The target is the DUF370 domain-containing protein from Clostridiaceae bacterium.

Target sequence: MDNTIFIRIGDSSVISLQRLIAIVDANSAPIRRMIQEARDRGTLIDTTYGKKTEAVLIMDSDHIILSSRDINQLNKTIDEAIKNKEEE

Starting binder: SEEVREEVEKGRPMRTGEVANKFVADPDLGIKETEDLIAELEGLAKTASPKDRALILDMLRRLRRLKGFLERVKRYHEEDEGEEEGN

The predicted pose of the binder on its target:
Amino acid sequence: MDNTIFIRIGDSSVISLQRLIAIVDANSAPIRRMIQEARDRGTLIDTTYGKKTEAVLIMDSDHIILSSRDINQLNKTIDEAIKNKEEE
Amino acid sequence: SEEVREEVEKGRPMRTGEVANKFVADPDLGIKETEDLIAELEGLAKTASPKDRALILDMLRRLRRLKGFLERVKRYHEEDEGEEEGN
Repeated sequence: MDNTIFIRIGDSSVISLQRLIAIVDANSAPIRRMIQEARDRGTLIDTTYGKKTEAVLIMDSDHIILSSRDINQLNKTIDEAIKNKEEE
Repeated sequence: SEEVREEVEKGRPMRTGEVANKFVADPDLGIKETEDLIAELEGLAKTASPKDRALILDMLRRLRRLKGFLERVKRYHEEDEGEEEGN
């Protein structure tokens, strides 16, 4: 059985849970600084499609992904994906 | 083994849940808890079967990256506090 769990983070965007380091709120000063640094370095992936950024996903590859879903919504998606995988 | 799986699973909420947001607000706590789990997993890896060792090493890689992220968060907090003081 493939242990990879994918989570949806936008309309057409999915990521592997295995590659996800952390999910954090976008609205703190240290995280806003990280977003700017990732933008400057070209390691920012924006999946908000023009919507307000609510959460930031820290990836295994030093990329940062911007999400219009907040950390609570993403956590629910993760919990559902894990539960569905266990039930298979 | 089930003991190894349970220890590895302790790292999941630290990376994929609300706990990471608490660690951004209190990076000293996050660094300490991450270091504690790293030490536990390093100990388990020494006596683990090859399959269990692979799971442990994979989580250790992720936890070390989490620690590095939190260390950067801590430095940003220190810089922001200095700017607010107007020094």

All structures and effects on binding here are computed, not measured, and reflect a prediction model's assessment of the interface.

## Step 1: Asp80→Glu

Asp80→Glu may leave the binder about as potent as the starting sequence, which remains the working design. In the binder's helix 4, aspartate forms a salt bridge with target Arg33, whereas glutamate only grazes that arginine and target Ala29. This particular bridge seems dispensable.

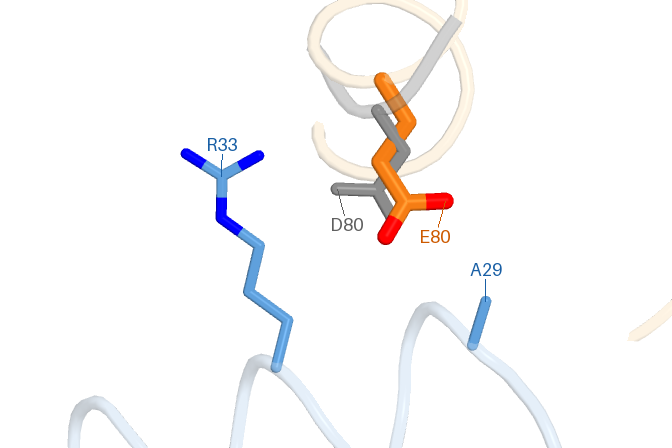
Asp80→Glu by target Ala29 and Arg33, with the old binder overlaid on the new pose, the old side chain gray, the new one orange and target residues blue. These views use one predicted model apiece and draw its polar contacts as dashes; the text goes by what most predictions agree on, which may be fewer bonds.

## Step 2: Asn21→Lys

Introduce Asn21→Lys and predicted binding declines. From helix 2, the asparagine hydrogen-bonds to both the backbone and side chain of target Asp25. Lysine finds no lasting partner despite its complementary charge, and binder Arg15 loses its bonds to the target backbone. Hydrogen-bond geometry probably matters more than charge here, and Asn21 stays.

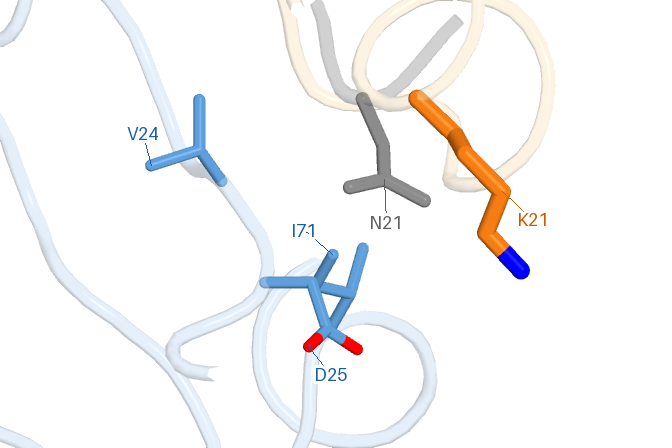
Asn21→Lys with target Val24, Asp25 and Ile71.

## Step 3: Asp58→Ala

Carrying Asp58→Ala, the binder is essentially unchanged in modelled binding. This helix 4 aspartate only brushes target Gln18, so there is little to lose when alanine drops the contact. The mutation is not kept.

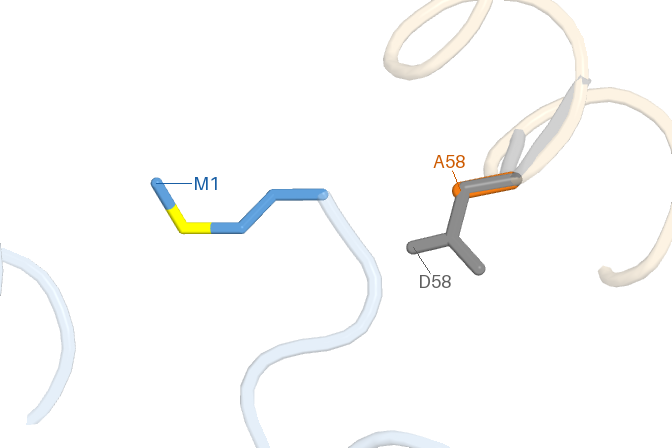
Asp58→Ala with target Met1, the old binder overlaid on the new pose.

## Step 4: Val73→His

Val73→His is predicted to make the binder far less potent than the working design. Valine, in helix 4, rests against target Pro30, and a larger, more polar ring may not fit there. The variant cannot be placed reliably on the target, so that explanation is tentative. Val73 stays.

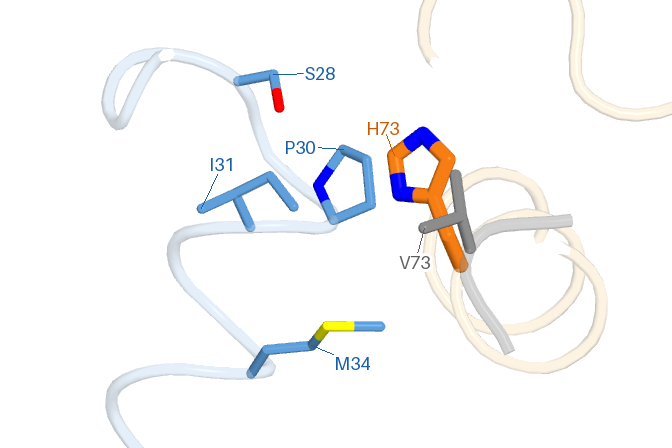
Val73→His overlaid on the earlier pose, with target Ser28, Pro30, Ile31 and Met34.

## Step 5: Tyr76→Phe

Introduce Tyr76→Phe and computed binding hardly shifts. Either ring lies against target Pro30, Arg33 and Met34 from helix 4. The hydrogen bond to target Glu37 goes, while a backbone bond to target Arg33 appears and binder Arg61 pairs with target Asp60. The hydroxyl looks optional, although the working design retains tyrosine.

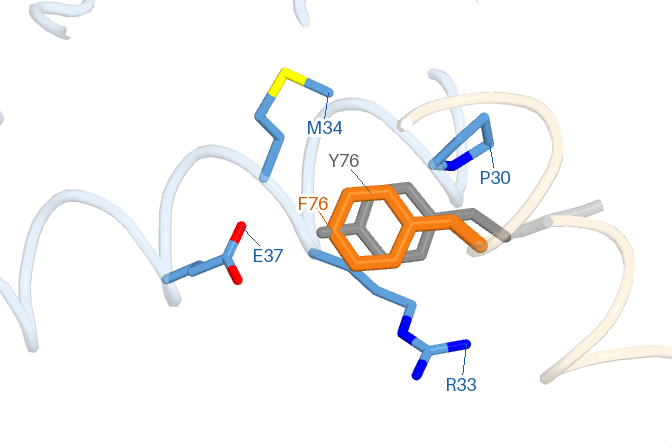
Tyr76→Phe with target Pro30, Arg33, Met34 and Glu37.

## Step 6: Asp80→Trp

With Asp80→Trp, the binder is expected to bind about as well as before. It trades the salt bridge to target Arg33 for nonpolar contact with target Ala29, and binder Arg61 engages target Gln18 and Asp60. The site apparently tolerates bulk, but tryptophan is not carried forward.

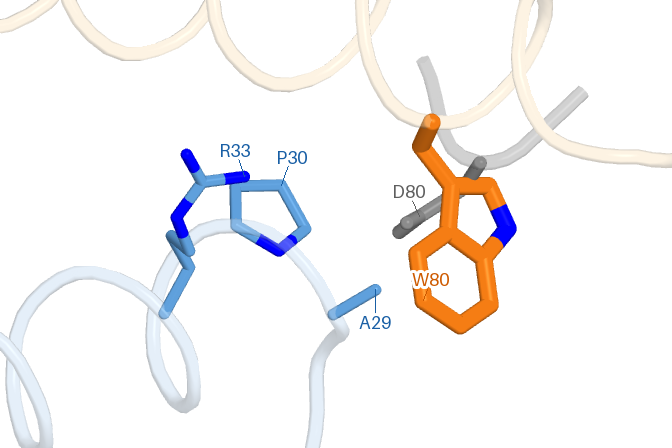
Asp80→Trp with target Ala29, Pro30 and Arg33.

## Step 7: Ala20→Gly

Ala20→Gly leaves predicted potency about level and is set aside. Both residues just skim target Ile23 and Val24 from helix 2. Binder Arg15 loses its bonds to the backbone of target Leu20 and Ile23, so losing those need not be costly by itself.

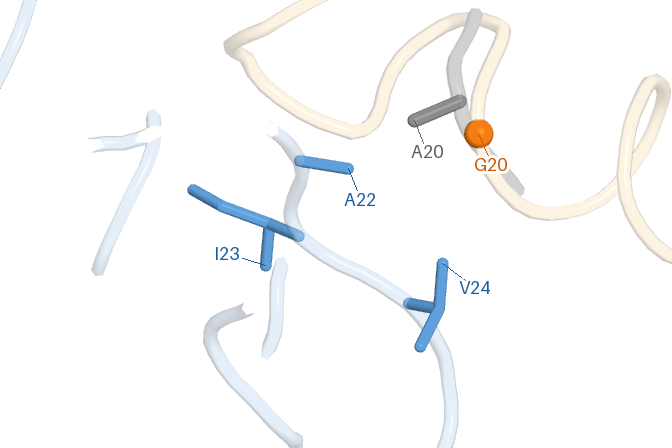
Ala20→Gly with target Ala22, Ile23 and Val24.

## Step 8: Leu66→Phe

Introduce Leu66→Phe and predicted binding improves. In helix 4, leucine contacts target Ile21, while phenylalanine also reaches the adjacent Ala22. The broader ring probably covers this hydrophobic strand more fully, outweighing a lost contact between binder Val24 and target Val24. Phe66 joins the working design.

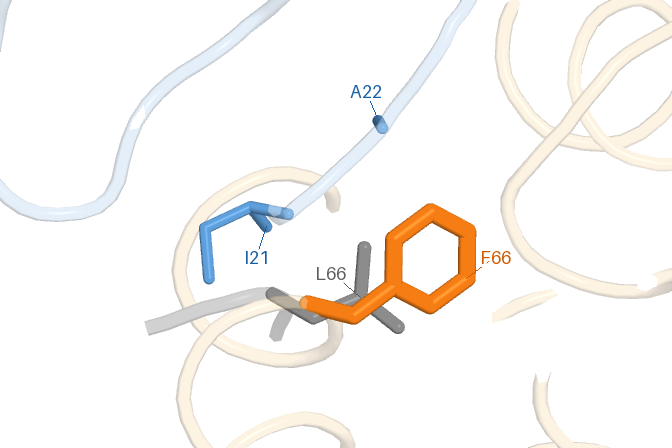
Leu66→Phe with target Ile21 and Ala22.

## Step 9: Arg15→Val

Carrying Arg15→Val, the binder is impaired in modelled binding. This loop arginine hydrogen-bonds to the backbone of target Leu20 and Ile21 and pairs main chain to main chain with target Ile23. Valine holds none of these, and binder Gly17 also lets go of target Ile23, suggesting that the loop loosens from the strand. Arg15 stays.

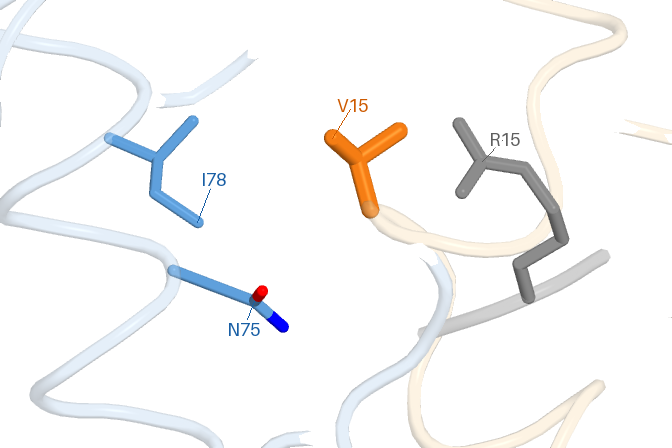
Arg15→Val with target Asn75 and Ile78, the old binder overlaid on the new pose.

## Step 10: Arg65→His and Asp80→Ile

Arg65→His and Asp80→Ile together are predicted to make the binder more potent, and both helix 4 mutations are kept. Histidine preserves arginine's contacts with target Ile21 and Asp60. Isoleucine gives up the salt bridge but nestles against target Ala29, Pro30 and Arg33, while binder Glu83 takes over pairing with that arginine. Binder Val24 and Phe69 also pick up target Val24. Fuller nonpolar packing is a plausible cause, though neither mutation can be credited alone.

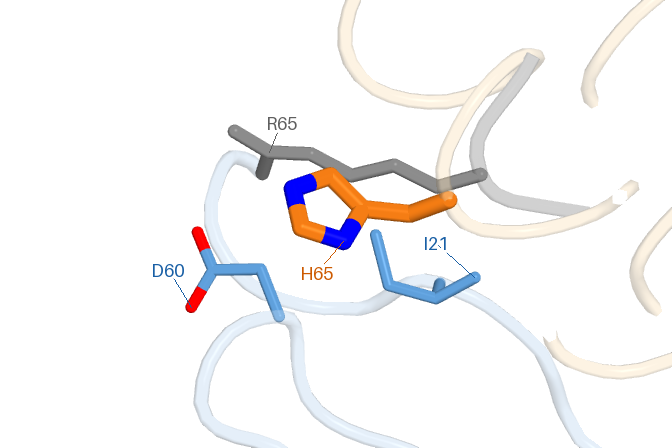
Arg65→His with target Ile21 and Asp60.

## Step 11: Arg62→Trp and Phe66→Ser

Introduce Arg62→Trp with Phe66→Ser, both in helix 4, and computed binding falls steeply. Tryptophan keeps target Ile21 but loses Gln18, and bonds to the target backbone at Leu20 instead of Leu17. Serine scarcely reaches target Ile21 and abandons Ala22. Uncovering the hydrophobic strand could explain the fall, but tryptophan may contribute. Neither is kept.

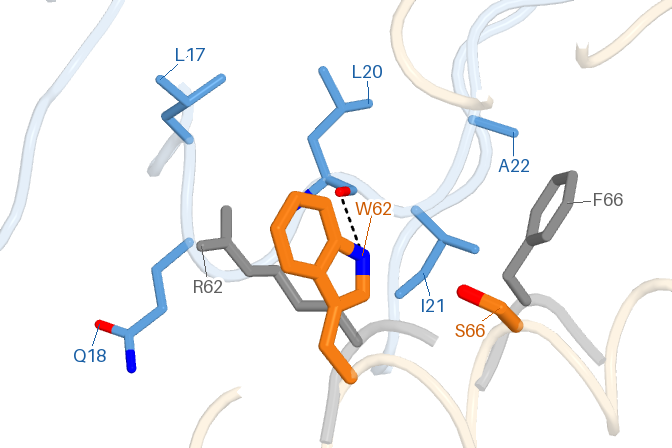
Arg62→Trp and Phe66→Ser with target Leu17, Gln18, Leu20, Ile21 and Ala22.

## Step 12: Glu9→Lys and Val24→Met

With Glu9→Lys and Val24→Met, the binder is expected to bind more weakly, so both are dropped. Lysine, in helix 1, adds only a glancing contact with target Glu86. Methionine, in helix 2, meets target Val24 and Ile31 as valine does, but binder Phe69 loses its hold on that isoleucine. The longer side chain may crowd the patch, although its effect is not isolated.

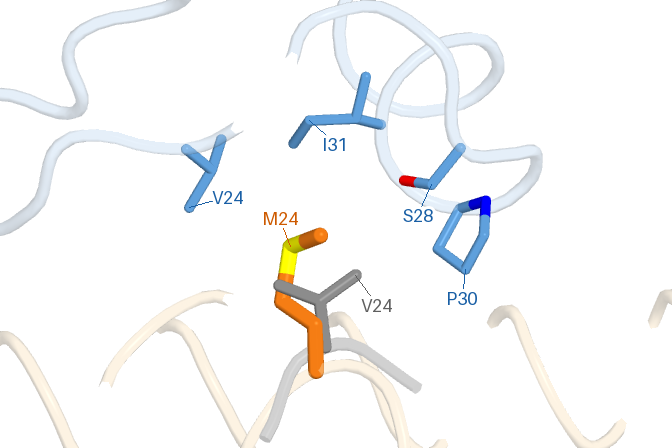
Binder Val24→Met with target Val24, Ser28, Pro30 and Ile31.

## Step 13: Glu6→Arg

Glu6→Arg is predicted to leave the binder about equally potent. Neither side chain engages the target consistently from helix 1, which probably explains the indifference to charge reversal. Glu6 stays.

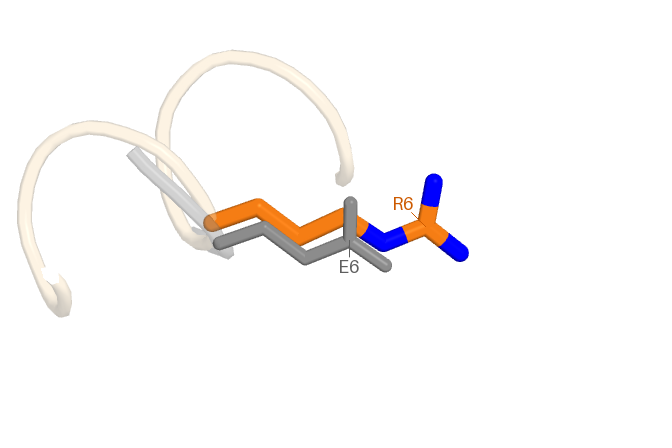
Glu6→Arg, with no target residue near enough to draw.

## Step 14: Val24→Trp and Glu83→Asp

Introduce Val24→Trp with Glu83→Asp and you get a large decline in modelled binding. Aspartate, in helix 4, maintains the salt bridge to target Arg33, while tryptophan keeps target Ile31 but loses target Val24. The binder's loop also rearranges, with Arg15 leaving the target backbone for target Asp79. Bulk at binder position 24 is the likelier culprit, though unproven, and both mutations are dropped.

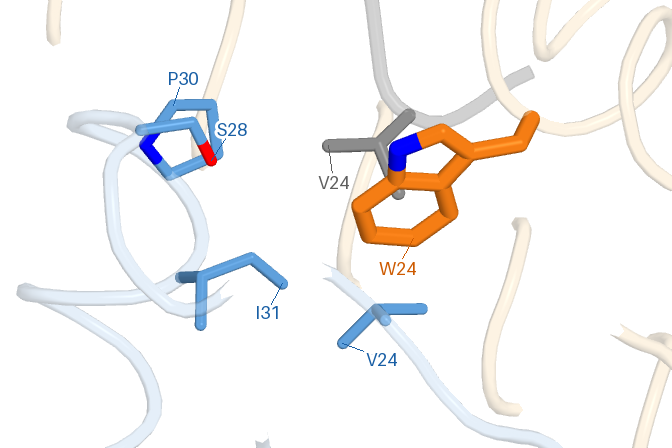
Binder Val24→Trp with target Val24, Ser28, Pro30 and Ile31.

## Step 15: Ala20→Phe

Carrying Ala20→Phe, the binder is severely impaired in predicted binding. The ring loses alanine's light contact with target Ile23 and Val24, and binder Arg15 again swaps its backbone partners for target Asp79. Since glycine is tolerated, the site probably has room only for something small. Ala20 stays.

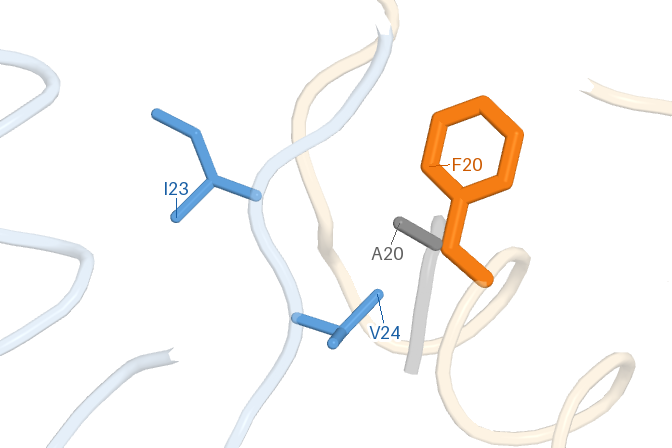
Ala20→Phe with target Ile23 and Val24.

## Step 16: Arg62→Gln

Arg62→Gln is expected to make the binder more potent, and it enters the working design. Arginine touches target Gln18 and Ile21 and bonds to the backbone of target Leu17, whereas glutamine retains only the Gln18 contact. The contacts alone do not explain the gain.

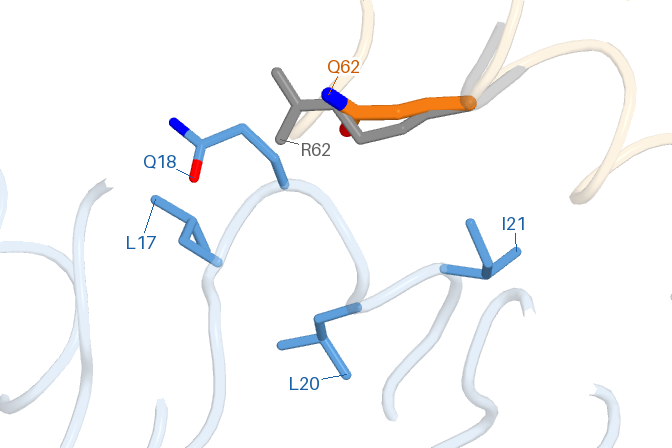
Arg62→Gln with target Leu17, Gln18, Leu20 and Ile21.

## Step 17: Arg12→Leu and Gln62→Arg

Introduce Arg12→Leu with Gln62→Arg and computed binding weakens. In helix 1, the long Arg12 side chain lies along target Leu17, Ile78 and Ile82, but leucine merely brushes the isoleucines. Restoring binder Arg62 regains target Ile21 yet undoes the previous step, so it probably accounts for at least part of the decline. Neither mutation is kept.

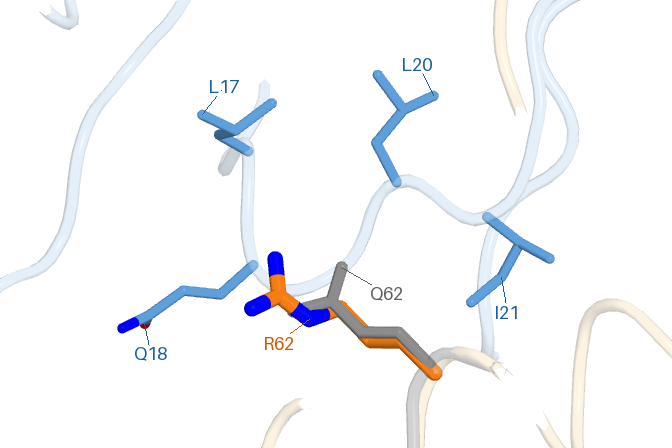
Gln62→Arg with target Leu17, Gln18, Leu20 and Ile21.

## Step 18: Thr16→Pro and Lys51→Glu

With Thr16→Pro and Lys51→Glu, the binder is predicted to bind far more weakly, and both are dropped. The loop threonine leans on target Ile23 and hydrogen-bonds to target Asn75, while proline only grazes the latter. Binder Arg15 and Gly17 also lose bonds to the target backbone. Binder position 51, in helix 4, has no persistent target partner either way, so suspicion falls on proline's constrained backbone, though it is not tested alone.

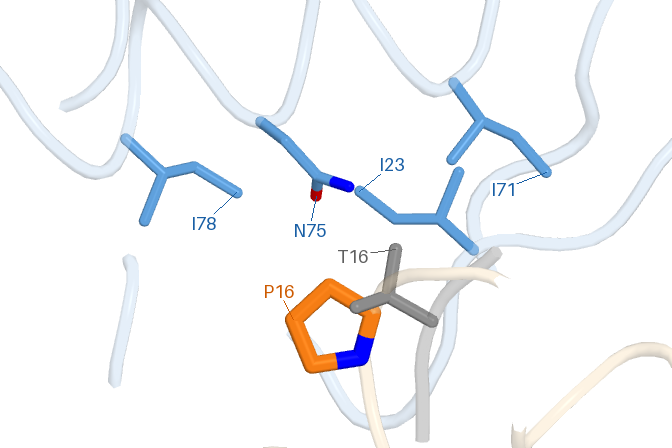
Thr16→Pro with target Ile23, Ile71, Asn75 and Ile78.

## Step 19: Thr16→Val

Thr16→Val leaves modelled potency about the same and is not adopted. Valine, similar in shape, keeps the contact with target Ile23 but forfeits the hydrogen bond to target Asn75. Shape seems to count for more than the hydroxyl.

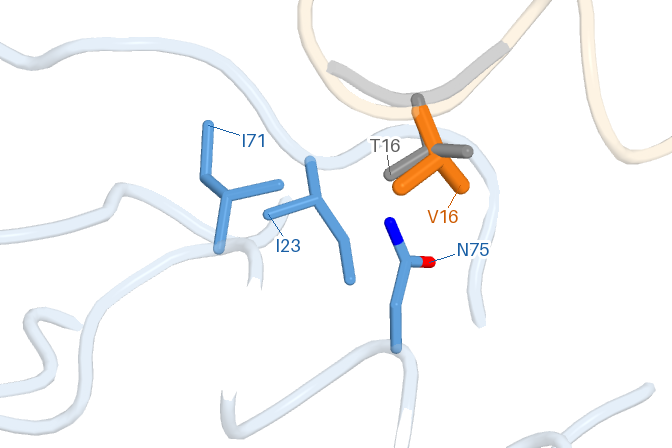
Thr16→Val with target Ile23, Ile71 and Asn75.

## What this target wants

The best design overall carries Arg62→Gln, Arg65→His, Leu66→Phe and Asp80→Ile. It is predicted to bind far better than the start, with a confidently modelled interface.

Final binder: SEEVREEVEKGRPMRTGEVANKFVADPDLGIKETEDLIAELEGLAKTASPKDRALILDMLRQLRHFKGFLERVKRYHEEIEGEEEGN

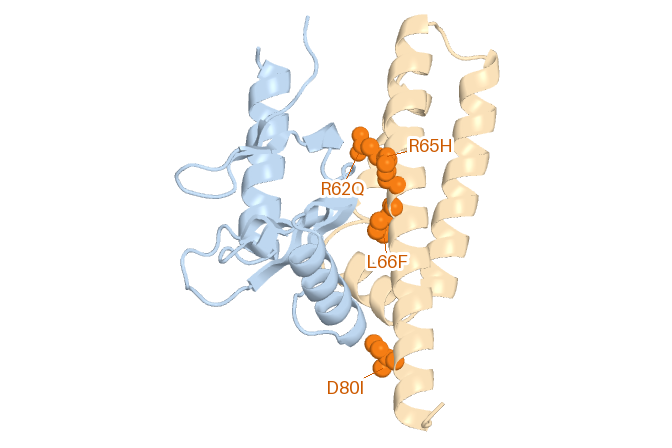
The final complex, with the target pale blue, the binder pale orange and side chains that differ from the start as orange spheres.

The predictions favor a largely nonpolar face on binder helix 4. Aromatic rings at 66 and 69 cover the target patch around Ile21, Ala22 and Ile31. A compact valine at 73 and an aromatic ring at 76 meet the target helix around Pro30. Glutamine is preferred to arginine at binder position 62, and His65 and Ile80 are favored as a pair.

Elsewhere on the binder, the predictions favor a loop at 15–17 that hydrogen-bonds along the target strand, with arginine at 15 and threonine or valine at 16. Helix 2 does best with a small residue at 20, valine at 24 and asparagine at 21 facing target Asp25.

The binder substitutions to avoid are Val15, Phe20, Lys21 and His73. Larger residues at 24, Pro16 and Ser66 also look unfavorable, though that evidence comes only from paired mutations.